The target is the protein component of ribonuclease P from Chloroflexota, part of the enzyme that matures transfer RNA. The site is a valine-rich strand surface bordered by helices and loops carrying polar and charged side chains.

Target sequence: MEKRIRLRHESDVRRVYDEGQSWVHSLLVLVARPNNFDFSRVGVTASRRVGNAVARNRAKRLLREAARCLYPQFGVGWDVMLVARARILEVKEPQVEKALASLLKRARLGESEIYNQDATSGPTR

The binder is a nanobody with this starting sequence: QVQLVESGGGLVQAGDSLRVSCAGSGFIFEDYSMGWFRQAPGKEREFVASIDVLDITYYADSVRGRFTISRDNAESMMYLQMNSLKPEDTAVYYCAAAYGNFRRLERARYDLYWGQGTQVTVSS

Backbone model:
């Protein structure tokens, strides 16, 4: 991913976790909050349960590739963290893209209309 | 429907350890952030500890270093190990859950589900 659209600064990442809303899939978690830019920023990380550094780096690569492919669907003006869960190591990149696409659809990041933004929780899969 | 049932409370002496448990049912346990709150007589309910869907934990300052939260998603259980208990820890301990990933579980008020509580009493 291009450096401009990476979410990397610790204080920005902390704000996403503290202030953002999340959606959960068996392969990954998506956490998002509005930013003040005319573009979205995306960061990736791996849960401790994913494993050692080699396993976590592979999981992060899978997320970065999915995010790169689906970047237009993140919409405009969002700071997003993607967090790999352990099961991500059991699948290949196309399945990760499908999972991320599902989360992006549920989160409606590409649908930034005022009347569509009041989803404070996601009860189901 | 989300159901949370606490167990393991009791009467112990200062300095003792105690483990309380929370059993979850009626939801996909691993998709929920979980936590413990407590309420002493005459006081407001206060946050104790939380564990999110990524197993990242957070503790109130008053319990950090003495209490350990954990979860077992396969058994749909959450635990609070309480060491070096003090009389000030006396309270009803409540299990709480919210869908999604929240490090600050106390901020998830609209989606927060509660158990009925288990009494922990620490005598001097």
């Amino acid at each position: 991913m291009e450096k401009r659209i990476r979410l990397r600064h610790e204080s920005d990442v902390r704000r996403v976790y503290d202030e953002g809303q999340s959606w959960v899939h068996s392969l990954l978690v998506l956490v998002a909050r509005p930013n003040n830019f005319d573009f979205s920023r995306v960061g990736v990380t791996a849960s401790r349960r994913v494993g050692n550094a080699v396993a976590r780096n592979r999981a992060k690569r899978l997320l970065r590739e999915a995010a790169r492919c689906l970047y237009p669907q993140f919409g405009v003006g969002w700071d997003v963290m993607l967090v790999a869960r352990a099961r991500i190591l059991e699948v290949k990149e196309p399945q990760v893209e499908k999972a991320l696409a599902s989360l992006l659809k549920r989160a409606r990041l590409g649908e930034s209309e005022i009347y569509n933004q009041d989803a404070t929780s996601g009860p189901t899969r | 429907q989300v159901q949370l049932v606490e167990s393991g409370g009791g009467l112990v002496q200062a300095g003792d350890s105690l483990r309380v448990s929370c059993a979850g049912s009626g939801f996909i346990f691993e998709d929920y952030s979980m936590g413990w709150f407590r309420q002493a007589p005459g006081k407001e309910r206060e946050f104790v500890a939380s564990i999110d869907v990524l197993d990242i934990t957070y503790y109130a300052d008053s319990v950090r270093g003495r209490f350990t939260i954990s979860r077992d998603n396969a058994e749909s259980m959450m635990y609070l190990q309480m060491n070096s208990l003090k009389p000030e820890d006396t309270a009803v301990y409540y299990c709480a859950a919210a869908y999604g990933n929240f490090r600050r579980l106390e901020r998830a008020r609209y989606d927060l589900y509660w158990g009925q509580g288990t009494q922990v009493t620490v005598s001097s």

Numbering is sequential along each chain, with no antibody scheme applied. Every structure and outcome here is computed, and none has been confirmed by experiment. The starting design, initially the current lead, has no reliable placement on the target.

Are E to P at position 30, D to T at 31, Y to L at 32 and F to M at 102 together predicted to strengthen or weaken the complex?

Prediction: They weaken it. Neither design settles into a dependable pose, so contacts cannot explain these CDR1 and CDR3 substitutions.

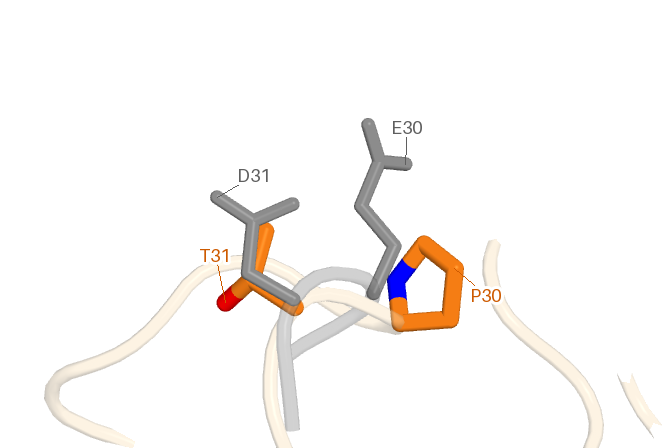
D to T at 31 and E to P at 30, with the old binder overlaid on the new pose, old side chains gray, new ones orange and no target residue (otherwise blue) close enough to draw. Here and below, any dashes link polar atoms that lie close in one sampled model; only those that persist from model to model count as bonds in the text.

Would L to G at position 54 strengthen the modelled grip?

Prediction: No, it weakens the grip. Glycine removes a hydrophobic side chain from CDR2 and adds flexibility, but no trustworthy pose shows whether either matters.

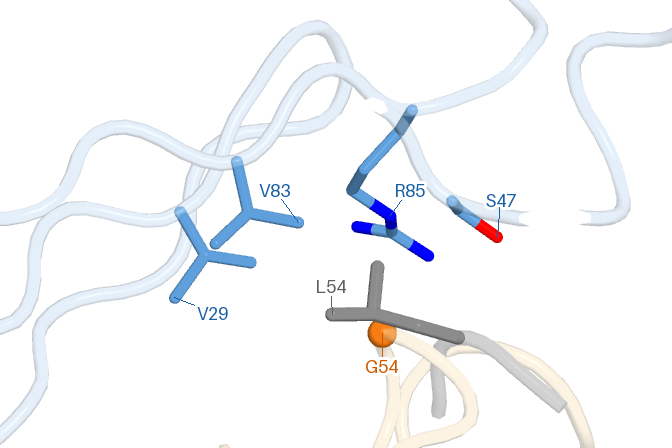
L to G at 54, with target V29, S47, V83 and R85.

Would Y to L at position 99 compromise the predicted hold?

Prediction: Yes, it likely would. CDR3 loses an aromatic ring, with no reliable contacts to interpret. The starting design remains the current lead.

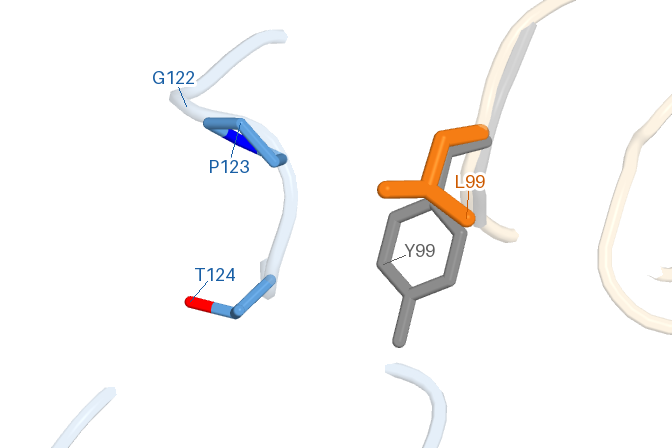
Y to L at 99, with the old binder overlaid on the new pose near target G122, P123 and T124.

Do L to I at position 54, I to L at 56, Y to D at 99 and R to L at 103 strengthen or weaken the computed complex?

Prediction: They strengthen it greatly, and all four carry forward into the current lead. A defined pose emerges. In CDR2, I54 rests against target Y17, V29 and V83, while L56 meets target Y17. In CDR3, L103 lies against target Y17 and V31, and D99 makes no consistent contact. Nonpolar side chains plausibly suit this hydrophobic patch, though this design alone cannot divide the credit.

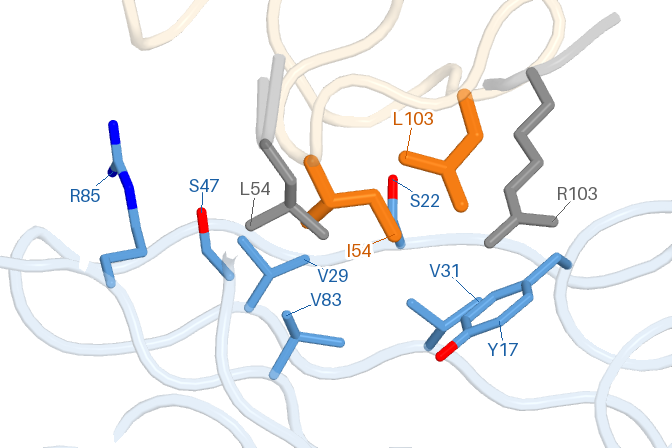
L to I at 54 and R to L at 103, with target Y17, V29, V31 and V83.

Would R to W at position 104 tighten the predicted grip?

Prediction: No, it loosens it sharply. Binder R104 in CDR3 forms a salt bridge with target D18; with tryptophan, the pose becomes uncertain. Lost charge, added bulk or both may be responsible.

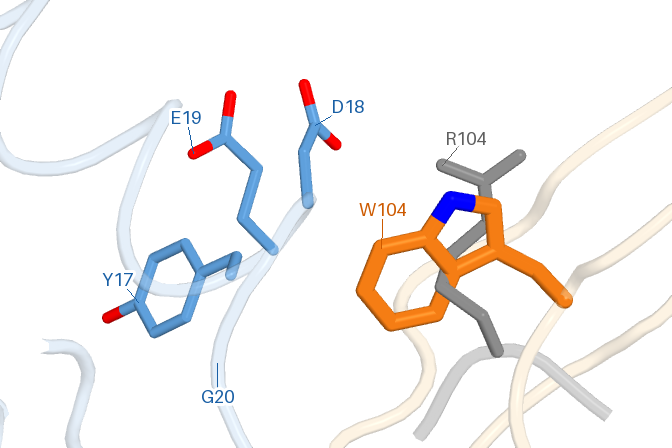
R to W at 104, overlaid on the earlier pose beside target Y17, D18, E19 and G20.

Would E to D at position 30 compromise the modelled hold?

Prediction: Yes, probably. Both CDR1 residues make a backbone hydrogen bond with target R85. Elsewhere, however, target D18 loses its salt bridge with binder R104 and its backbone hydrogen bond with binder R107. The shorter side chain may shift the binder, but its own contacts do not explain the result.

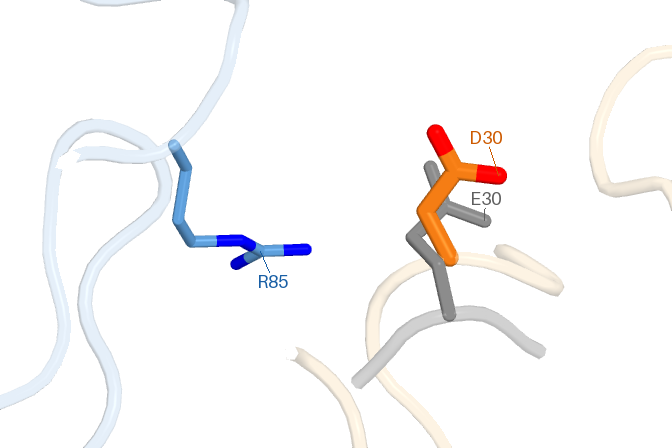
E to D at 30, beside target R85.

Do D to E at position 31, D to S at 55, L to I at 103 and R to N at 107 strengthen or weaken the predicted complex?

Prediction: They weaken it greatly, leaving no dependable pose. In the current lead, D31 and D55 form salt bridges with target R85 and R49 respectively, L103 covers target Y17 and V31, and R107 hydrogen-bonds to the backbone of target D18. Disturbing any of these could contribute.

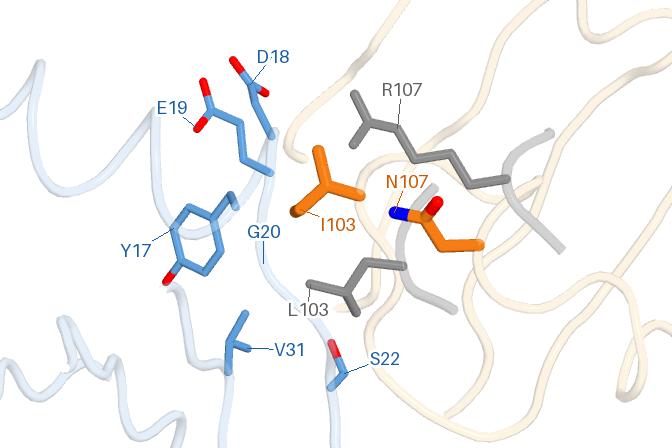
L to I at 103 and R to N at 107, with target Y17, D18, E19 and V31.

Would D to Q at position 31, D to P at 55, F to M at 102 and L to M at 103 improve the computed grip?

Prediction: No, the grip is far weaker and the placement unreliable. The acids paired with target R85 and R49 both disappear, and a more flexible chain replaces the leucine against target Y17 and V31. Binder F102 only grazes target S22, so it seems a less likely cause, though the effects are not separated.

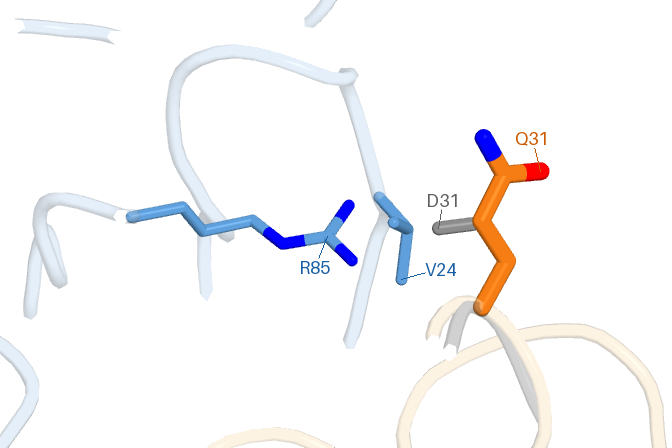
D to Q at 31, overlaid on the earlier pose near target V24 and R85.

Would D to S at position 31 alone undermine the expected hold?

Prediction: Yes, severely, and the pose is no longer well defined. Serine cannot replace the salt bridge from binder D31 to target R85, which suggests that this charge pair anchors CDR1.

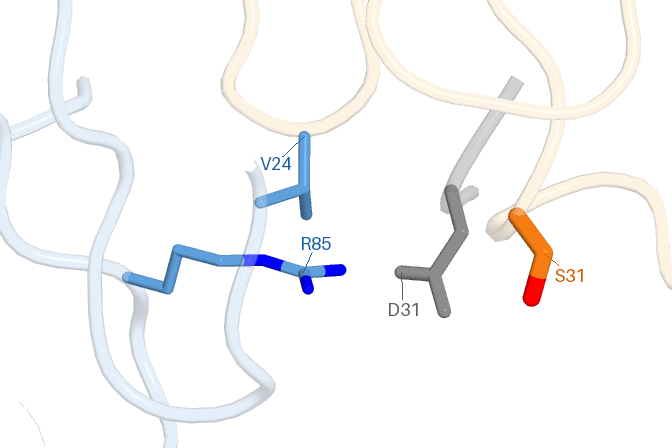
D to S at 31, with target V24 and R85.

Do I to L at position 54, L to R at 103, R to G at 104 and R to D at 109 strengthen or weaken the modelled complex?

Prediction: They weaken it greatly, and no reliable pose remains. Two residues on the hydrophobic patch revert to their starting identities, one of them charged, and glycine removes the salt bridge to target D18. Binder R109 has no stable contact to lose. The blame cannot be assigned to one substitution.

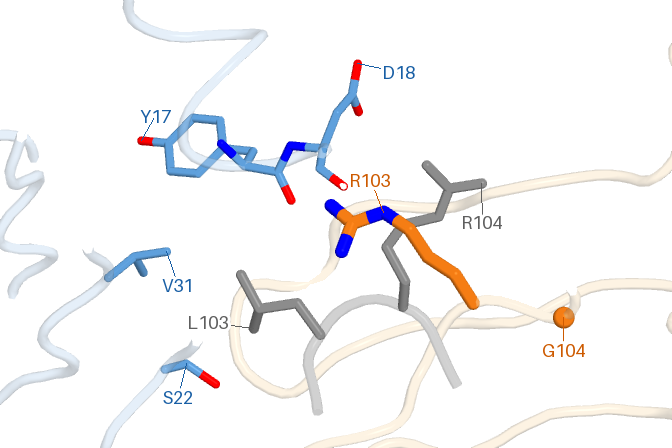
L to R at 103 and R to G at 104, overlaid on the earlier pose with target Y17, D18, S22 and V31.

Would L to Y at position 103 strengthen the predicted grip?

Prediction: No, it makes the grip much weaker. Leucine fits against target Y17 and V31, whereas tyrosine leaves the placement in doubt. Its larger, hydroxyl-bearing ring may not fit that space.

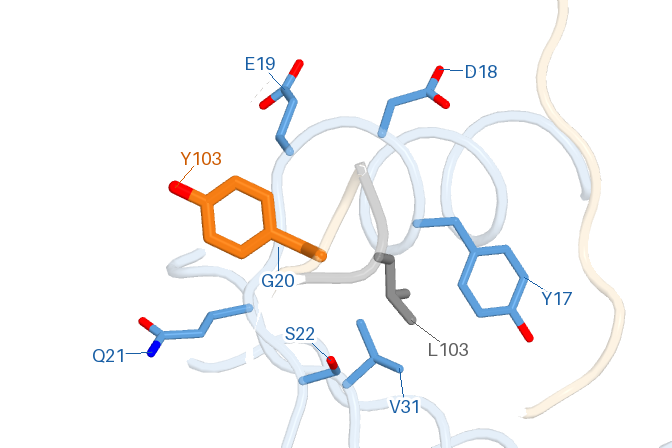
L to Y at 103, with target Y17, S22 and V31.

Would Y to W at position 58 compromise the computed hold?

Prediction: Unlikely; the hold probably tightens, and W58 joins the current lead. Tyrosine at this CDR2 position only brushes target Y17 and D18, while tryptophan lies against both. The broader ring apparently outweighs the accompanying loss of the salt bridge between binder R104 and target D18.

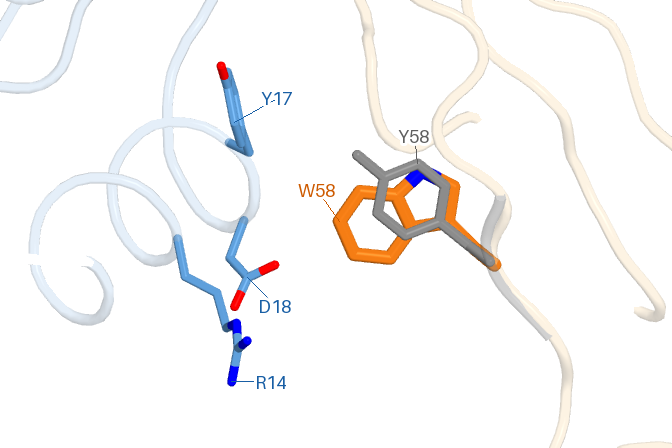
Y to W at 58, with target R14, Y17 and D18.

Does I to L at position 54 alone strengthen or weaken the predicted complex?

Prediction: It weakens it greatly. Leucine still touches target V29 and V83 but misses Y17. Binder V53 also loses target V29, and binder L103 loses target Y17; a new backbone hydrogen bond between binder N101 and target S22 does not compensate. The two side chains are isomers, so isoleucine's branching near the backbone probably seats the surrounding cluster.

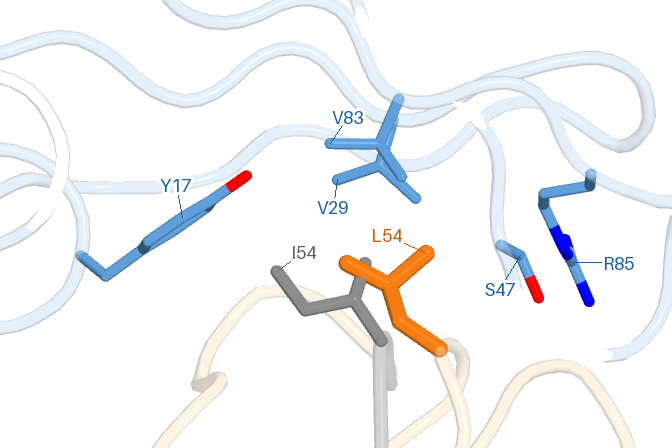
I to L at 54, with target Y17, V29 and V83.

Would I to W at position 54 improve the modelled grip?

Prediction: No, it weakens it sharply, with no credible pose left. Tryptophan is probably too bulky for the space isoleucine fills among target Y17, V29 and V83.

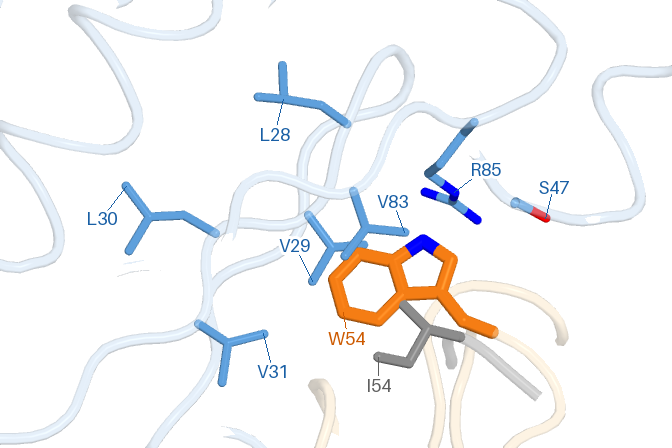
I to W at 54, overlaid on the earlier pose near target V29, V31, V83 and R85.

Would N to T at position 101 compromise the predicted hold?

Prediction: Unlikely; the hold is expected to tighten, and T101 is kept. Asparagine in CDR3 merely skims target Q21, S22 and W23. Threonine hydrogen-bonds with target S22, including backbone to backbone, perhaps because its branching favors an extended conformation. Binder R107 also gains packing against target E19 and hydrogen bonds to the backbones of target E19 and G20.

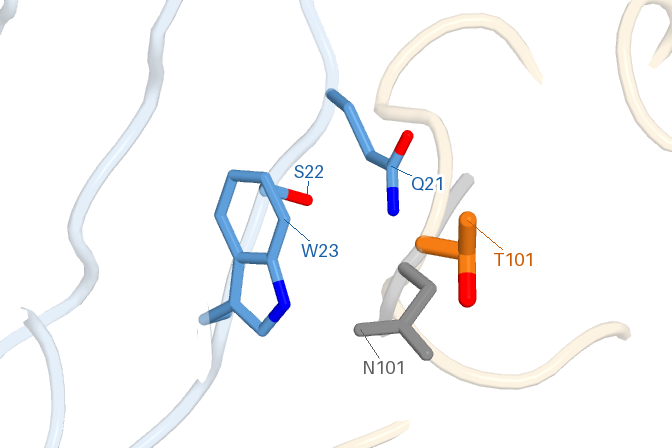
N to T at 101, with target Q21, S22 and W23.

This last design is the best overall, carrying the new residues I54, L56, W58, D99, T101 and L103. It has a confidently modelled interface and is predicted to bind far better than the start.

Final sequence: QVQLVESGGGLVQAGDSLRVSCAGSGFIFEDYSMGWFRQAPGKEREFVASIDVIDLTWYADSVRGRFTISRDNAESMMYLQMNSLKPEDTAVYYCAAADGTFLRLERARYDLYWGQGTQVTVSS

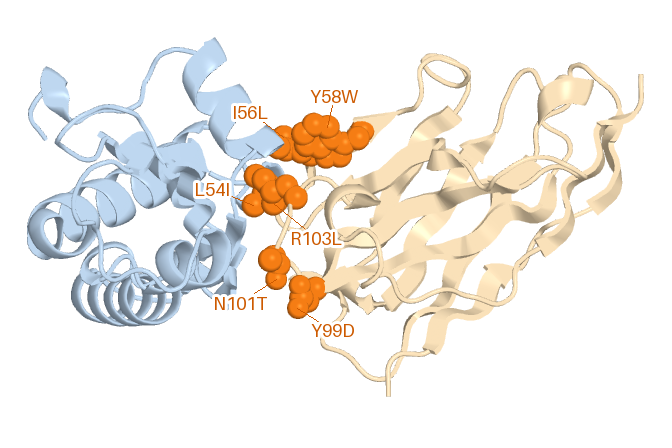
The final complex, with the target pale blue, the binder pale orange and side chains that differ from the start as orange spheres.

The predictions favor a closely fitted aliphatic cluster, binder V53, I54, L56 and L103, over target Y17, V24, V29, V31 and V83. Around it, they favor aspartates at binder positions 31 and 55 facing target R85 and R49, tryptophan at 58 against target D18, and threonine at 101 beside target S22. Binder R104 and R107 line the target's acidic stretch from D18 to G20, and position 30 does better with glutamate than aspartate. The roles of binder V53, D55, L56 and R107 rest on contacts, since none is changed alone. The predictions argue against large aromatics at binder positions 54, 103 and 104, against removing the charge at 31, and against treating leucine as a substitute for isoleucine at 54.